Q: The target is an ABM domain-containing protein, with this sequence: MAVLVHSEGADWNQELYQATFDRVIPDRSDPPAGLIAHFAGPVEQGGWQVVDVWESEEAFRRFMEEAVLPAAKDLGAPPFDSHLGEVRNSLIP

The starting minibinder has this sequence: NLEEELTEEEREDLRELLRKIEKALEKGQIAKAAYLVWKFVVKHPDVNAETVDFLVRMLIDGYRILEARQRQQ

Predicted starting complex, target first:
């Protein structure tokens, strides 16, 4: 099931985003497995945001845990929050 | 026909969303447009997949238009 993920960091900016991006996607012709689309830009009130479209929640979480979080730690990056929206939610038993 | 398969609330929200996306794309604000789509999906977790697919395709097309404008400058 495809997911949309919004990530936002109030203390992030274009420079830090680009440094993180360059570490986690060093070759744009070889994107992370499961990434469908990636949109990034400033937040009007300050900070930086990203909206991703992934083939699955598992693909997103794997990329986050294996690439993004280690890169952010190495860069000493401030915190950011991620929230998922599933395309079709059938959680009702 | 997407609107026929939506609840009344989903239809009202979708119309407003489309106006806001158009405005954001006119200003070159792809991340804001994408944020608005994400917000709609979170608010309407049962919305049909066809509507979400339409919105994602519109973001992709909008990004391509914005990218082409930058290359001309």
């Amino acid at each position: 099931m495809a997911v949309l993920v919004h990530s936002e960091g109030a203390d992030w900016n274009q420079e830090l985003y680009q440094a993180t991006f360059d570490r986690v996607i060093p070759d744009r012709s070889d994107p992370p497995a499961g990434l469908i689309a990636h949109f990034a830009g400033p937040v009007e009130q300050g900070g930086w945001q990203v909206v991703d479209v992934w083939e699955s929640e598992e693909a997103f979480r794997r990329f986050m845990e294996e690439a993004v979080l280690p890169a952010a730690k190495d860069l000493g990056a401030p915190p950011f929050d991620s929230h998922l929206g599933e395309v079709r939610n059938s959680l009702i038993p | 026909n997407l609107e026929e398969e939506l609840t009344e609330e989903e239809r009202e929200d979708l119309r407003e969303l489309l106006r806001k996306i158009e405005k954001a794309l006119e200003k070159g604000q792809i991340a804001k447009a994408a944020y608005l789509v994400w917000k709609f999906v979170v608010k309407h977790p049962d919305v049909n997949a066809e509507t979400v697919d339409f919105l994602v395709r519109m973001l992709i097309d909008g990004y391509r238009i914005l990218e082409a404008r930058q290359r001309q400058q």

All structures and binding outcomes here are computed predictions, not measurements.

True or false: the V41H design is predicted to bind less tightly than the starting one.

A: True, far less tightly. Val41, on the binder's second helix, rests against the target's Gly85, and with histidine there, no reliable binding arrangement emerges. Glycine lets a neighbour come very close to the backbone, which may leave no room for a ring. The start remains the working design.

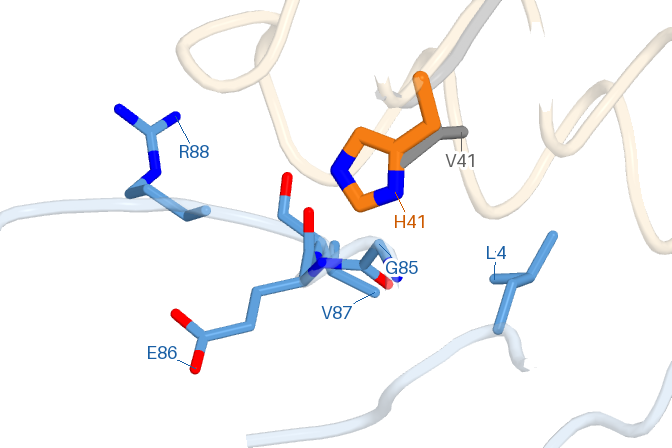
V41H overlaid on the earlier pose near target Leu4, Gly85 and Val87, with the old side chain gray, the new one orange and target residues blue. In every panel, a dashed line is a polar contact in that particular model; the text counts only contacts that most of the models share.

Q: Claim: a design with Y35R, W38H and V47I binds about as well as the working design. True or false?

A: False; predicted binding is far worse, and all three are dropped. Binder Tyr35 normally lies against target His6, while Trp38 covers target Leu4, Val5, His6 and His83 and hydrogen-bonds to the His83 backbone. The binder's loop residue Val47 has no lasting contact. The new design cannot be placed confidently. Losing two large aromatics is a plausible cause, though no single replacement can be blamed.

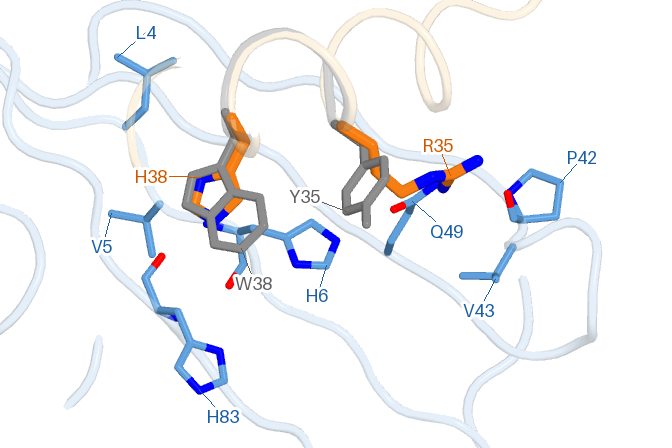
W38H and Y35R overlaid on the earlier pose, with target Leu4, Val5, His6 and His83.

Q: What is the expected effect of I60V?

A: It is expected to diminish binding, so Ile60 stays. On the binder's third helix, both isoleucine and the shorter valine only graze target Phe39. The contacts do not explain the loss.

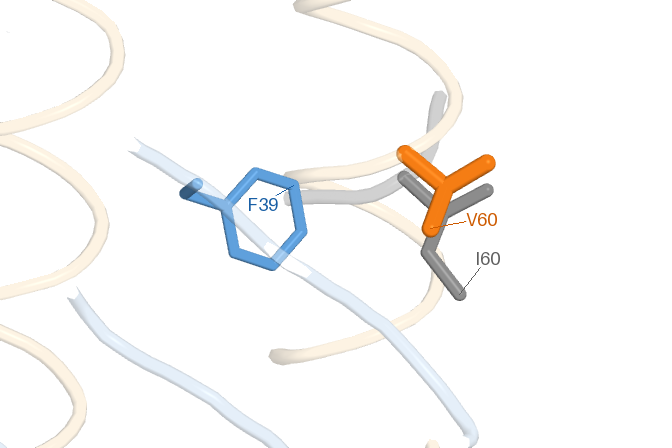
I60V beside target Phe39.

Q: Is binding enhanced by V42Q?

A: No, it is predicted to fall sharply, and Val42 is kept. This second-helix valine brushes target Leu84 and Gly85, whereas glutamine holds no steady contact. Elsewhere, binder Ala49 gains contact with target Ser90, and binder Asp53 and Val56 with target Ile92, without making up the loss. A longer, polar side chain may fit poorly beside that strand.

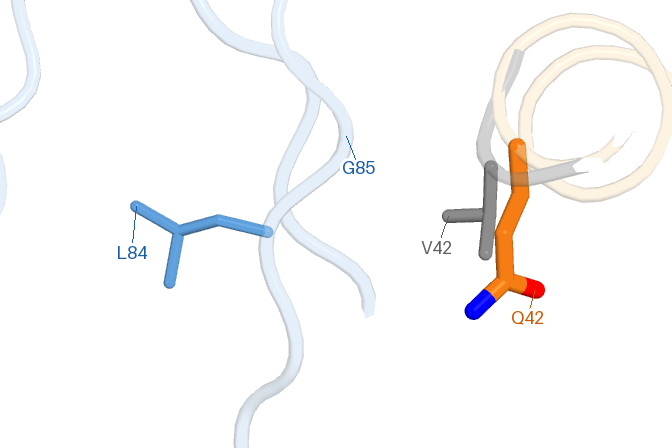
V42Q with target Leu84 and Gly85.

Q: Does V56I improve or worsen binding?

A: It improves predicted binding. On the third helix, Val56 meets target Val53; isoleucine keeps that contact and also reaches target Leu4. Its extra carbon probably fills out this hydrophobic patch. The working design now carries V56I.

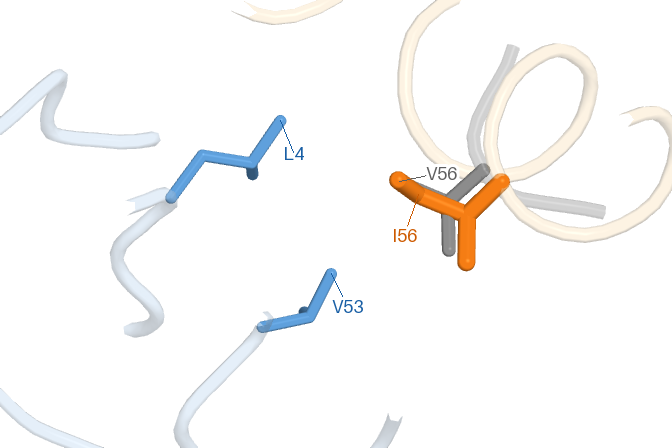
V56I with target Leu4 and Val53.

Q: True or false: adding Q29M, A34L and D53N makes the working design bind less tightly.

A: True, much less tightly in the prediction, so none is adopted. Beforehand, the binder's loop residue Gln29 hydrogen-bonds to target Glu44, Ala34 nestles against target Phe39 and Val51, and Asp53 skims target Leu91 and Ile92. Afterwards, the binder's placement is uncertain. Leucine may crowd the alanine's space, and methionine lacks glutamine's hydrogen-bonding amide, but the effects cannot be separated.

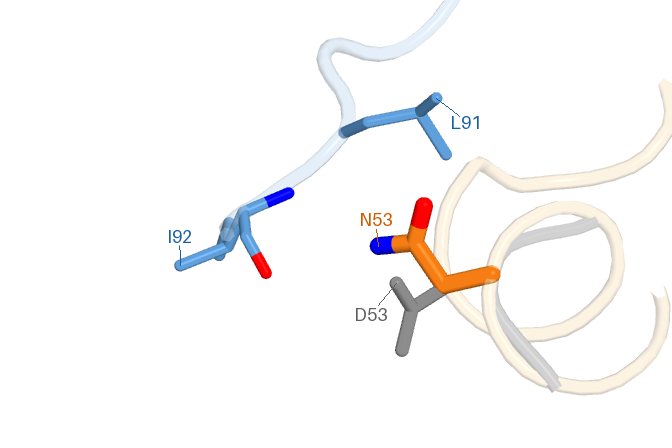
D53N overlaid on the earlier pose, near target Leu91 and Ile92.

Q: Claim: L25F, E26D and Y63Q together leave binding about equal. True or false?

A: False; this design is predicted to bind far better. On the third helix, Tyr63 only grazes target Phe39, whereas Gln63 settles against it and hydrogen-bonds to the backbone of target His38. Binder positions 25 and 26, on the first helix, make no steady contact before or after. The contacts point to glutamine, whose slim amide suits an exposed backbone, but its contribution is not isolated. All three replacements join V56I in the working design.

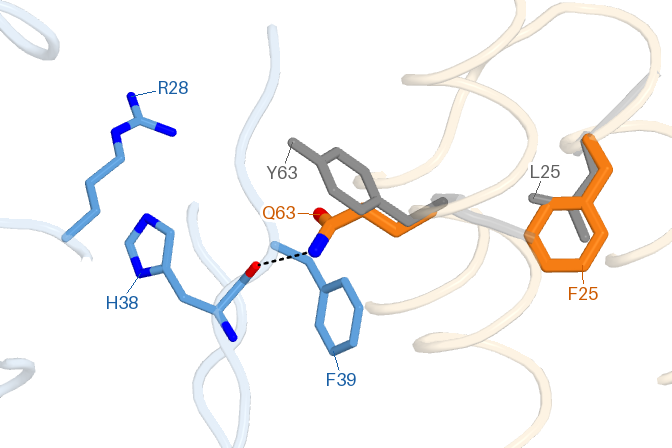
Y63Q and L25F with target Arg28, His38 and Phe39.

Q: What is the expected effect of going back to valine with I56V?

A: Essentially none. In this background, both side chains meet target Val53, and isoleucine's earlier contact with target Leu4 is absent. Its advantage therefore seems to depend on the rest of the binder. The working design keeps Ile56.

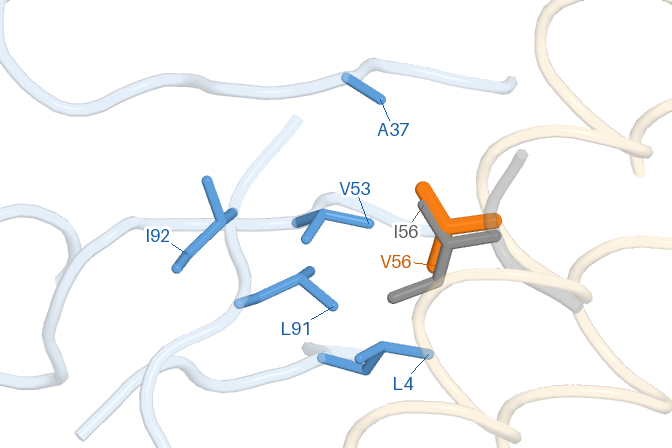
I56V with target Leu4, Ala37 and Val53.

Q: Does D53G enhance binding?

A: No, modelled binding is diminished, and Asp53 stays. Neither residue makes a lasting target contact, so the interface offers no explanation. Glycine's flexibility might destabilize the binder's third helix.

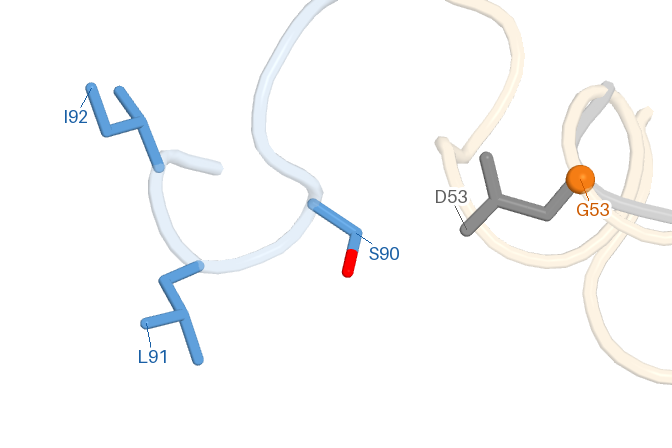
D53G near target Ser90, Leu91 and Ile92.

Q: Can you tell me whether A31I improves or worsens binding?

A: It greatly worsens predicted binding and is set aside. Ala31, on the second helix, fits against target Ala40, Gly41 and Gln49. Isoleucine loses these contacts, and the binder shifts position, suggesting that the spot is too tight for a branched side chain.

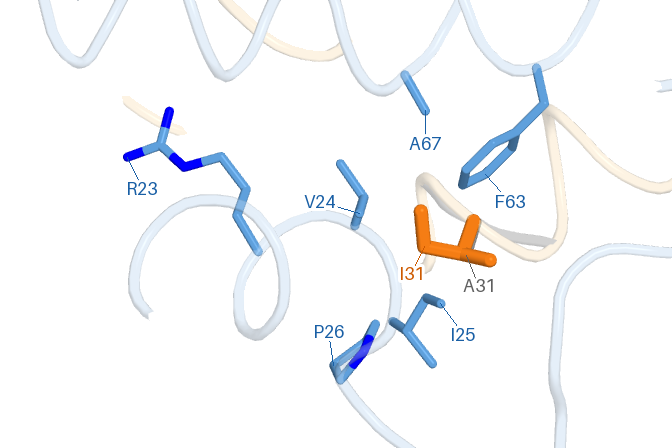
A31I with the old binder overlaid on the new pose, near target Arg23, Val24, Ile25 and Pro26.

Q: True or false: the V41L design binds less tightly than the working design.

A: True, far less tightly by prediction, so Val41 remains. Its fit against target Gly85 gives way to a complex with no dependable arrangement. Leucine is also hydrophobic, so size or shape is the likelier problem, as with histidine.

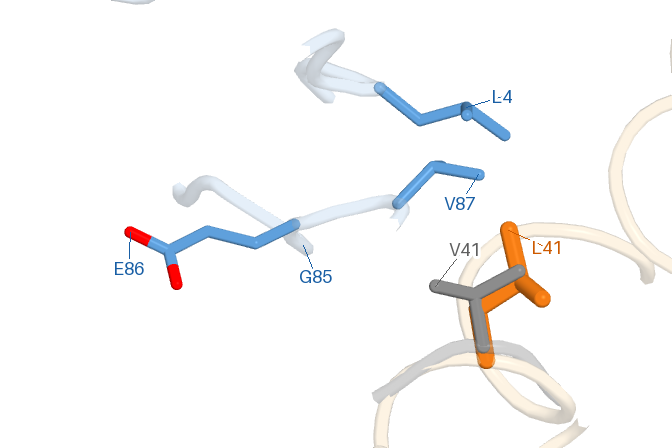
V41L overlaid on the earlier pose, with target Leu4, Gly85, Glu86 and Val87.

Q: Claim: the Y35K design and the working design bind about equally. True or false?

A: True, their computed binding is about equal. Like tyrosine, lysine lies against target His6, and it adds a salt bridge to target Glu8. Exposed charge pairs often gain little because water competes for them, which may apply here. Tyr35 is retained.

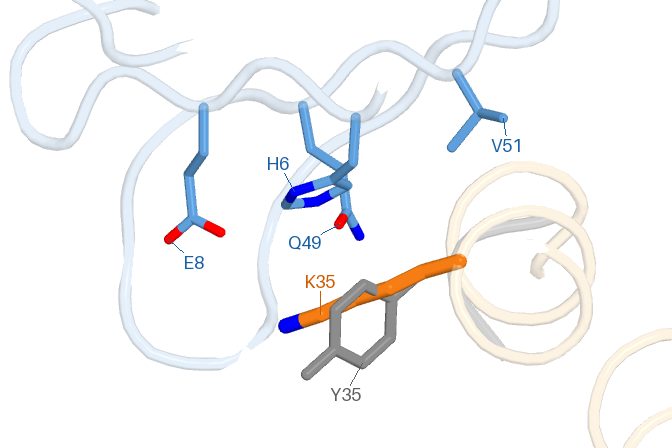
Y35K with target His6, Glu8, Gln49 and Val51.

Q: What effect is A31G expected to have?

A: No appreciable effect on binding. Glycine only brushes target Ala40, Gly41 and Gln49, where alanine sits snugly. However, binder Tyr35, Trp38 and Ile60 gain contacts with target Gln49, Val51 and Phe39, respectively, which may compensate. The position appears to tolerate shrinking much better than growth. Ala31 stays.

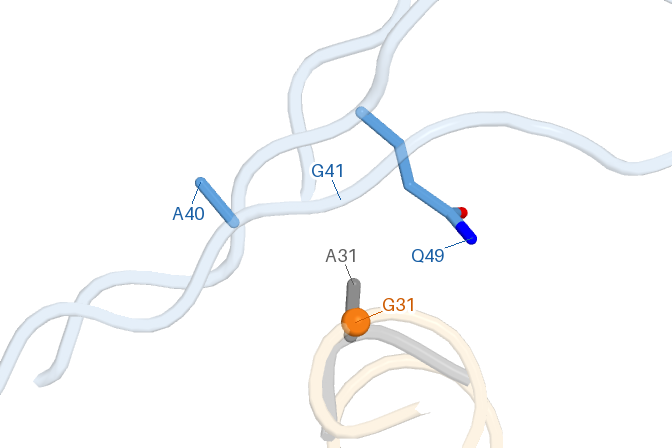
A31G with target Ala40, Gly41 and Gln49.

Q: Is binding enhanced by L59I?

A: No, it is predicted to be greatly diminished, and Leu59 is kept. This third-helix leucine leans on target Phe39; with isoleucine, no convincing complex forms. The two are the same size, but isoleucine branches nearer the backbone, which may spoil the fit against the ring.

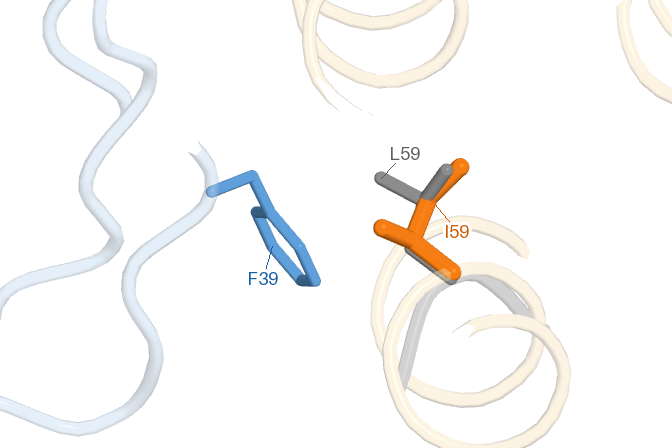
L59I overlaid on the earlier pose, beside target Phe39.

Q: Do W38Y, A49Y and Q63W together improve or worsen binding?

A: They worsen predicted binding severely, and none is carried forward. In the working design, Trp38 and Gln63 hydrogen-bond to the target backbone at His83 and His38, respectively, while Ala49 lightly touches target Val87, Arg88 and Asn89. The new design has no trustworthy placement. Disrupted hydrogen bonds or added bulk at binder positions 49 and 63 could each contribute.

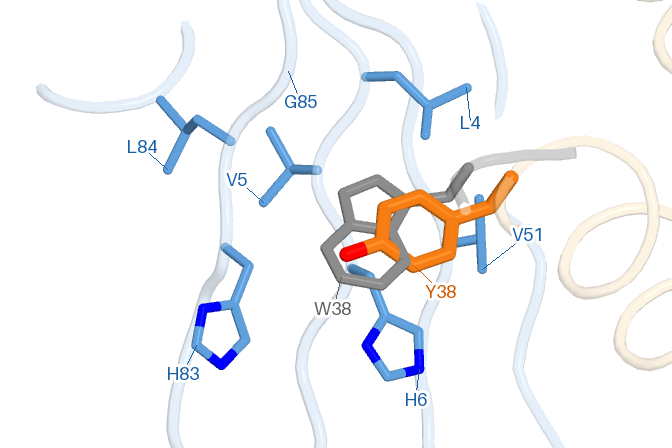
W38Y with target Leu4, Val5, His6 and His83.

Q: True or false: V41K makes binding less tight.

A: True, and the predicted loss is large, so Val41 stays. Valine's contact with target Gly85 is again exchanged for an uncertain placement. Histidine, leucine and lysine differ chemically, but all are larger than valine, which points to limited space.

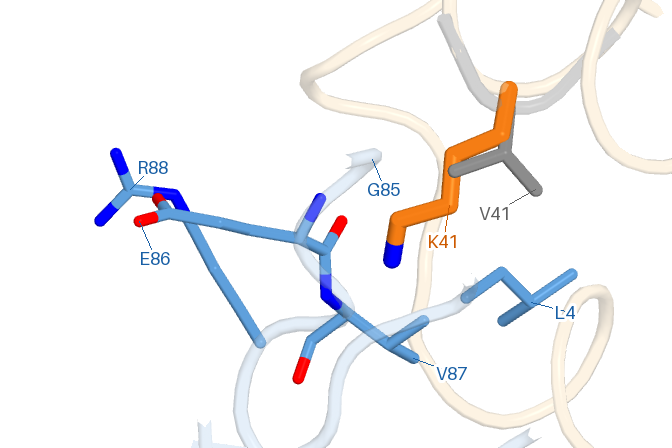
V41K overlaid on the earlier pose, with target Gly85, Glu86, Val87 and Arg88.

Q: Claim: W38H alone leaves binding about the same. True or false?

A: False; binding is expected to be far worse, and Trp38 is retained. With histidine, the binder finds no well-defined position. The smaller, more polar ring probably cannot span target Leu4, Val5, His6 and His83 while reaching the His83 backbone. This replacement could account for the earlier loss alongside Y35R and V47I, though that does not show those two are harmless.

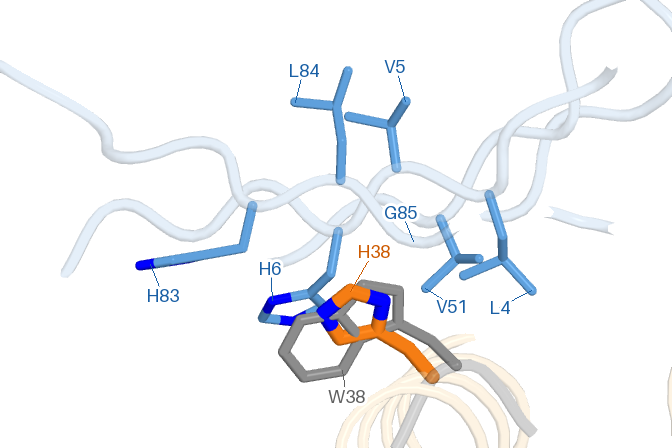
W38H with target Leu4, Val5, His6 and His83.

Q: What is the expected effect of combining A31R, D53T and I56A?

A: Binding is expected to drop steeply, so the working design is unchanged. Binder Ala31 normally fits against target Ala40, Gly41 and Gln49, Ile56 meets target Val53, and Asp53 has no steady partner. The new design yields no reliable pose. Arginine may be too bulky and alanine too short, but their shares, and threonine's, are unknown.

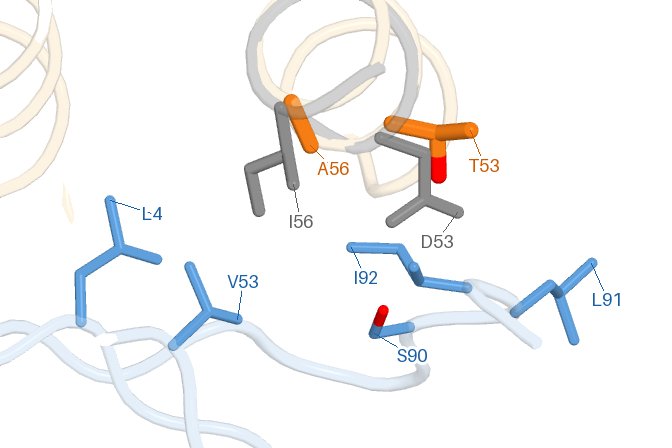
D53T and I56A overlaid on the earlier pose, with target Leu4, Val53, Leu91 and Ile92.

Q: Which design ranks best overall?

A: The one carrying L25F, E26D, V56I and Y63Q. It has a confidently modelled interface and is predicted to bind far better than the start.

Its sequence is: NLEEELTEEEREDLRELLRKIEKAFDKGQIAKAAYLVWKFVVKHPDVNAETVDFLIRMLIDGQRILEARQRQQ

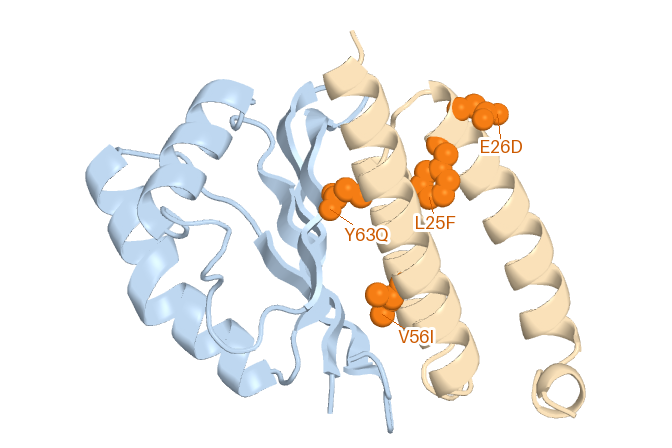
The whole final complex, with the target pale blue, the binder pale orange and side chains that differ from the start as orange spheres.

Q: What does this target want from a binder?

A: The predictions favor two helices fitted closely against the target's strands. On the binder's second helix, they favor tryptophan at 38 for its broad contact and backbone hydrogen bond, compact valine at 41 over target Gly85, and alanine or glycine at 31. Position 35 accepts tyrosine or lysine against target His6. Binder Ile30 and Ala34 also meet target Phe39, and binder Lys32 pairs with target Glu44, though none of these is varied alone.

On the third helix, they favor leucine at 59 against target Phe39, isoleucine at 60 by target Ala37, and isoleucine at 56 against target Val53, with valine about equal in the final background. Binder Gln63, which reaches the backbone of target His38, is favored in company with L25F and E26D.

The changes to avoid in the binder are added bulk at 31 or 41, a smaller ring at 38, glutamine at 42, glycine at 53, and even the conservative-looking L59I and I60V.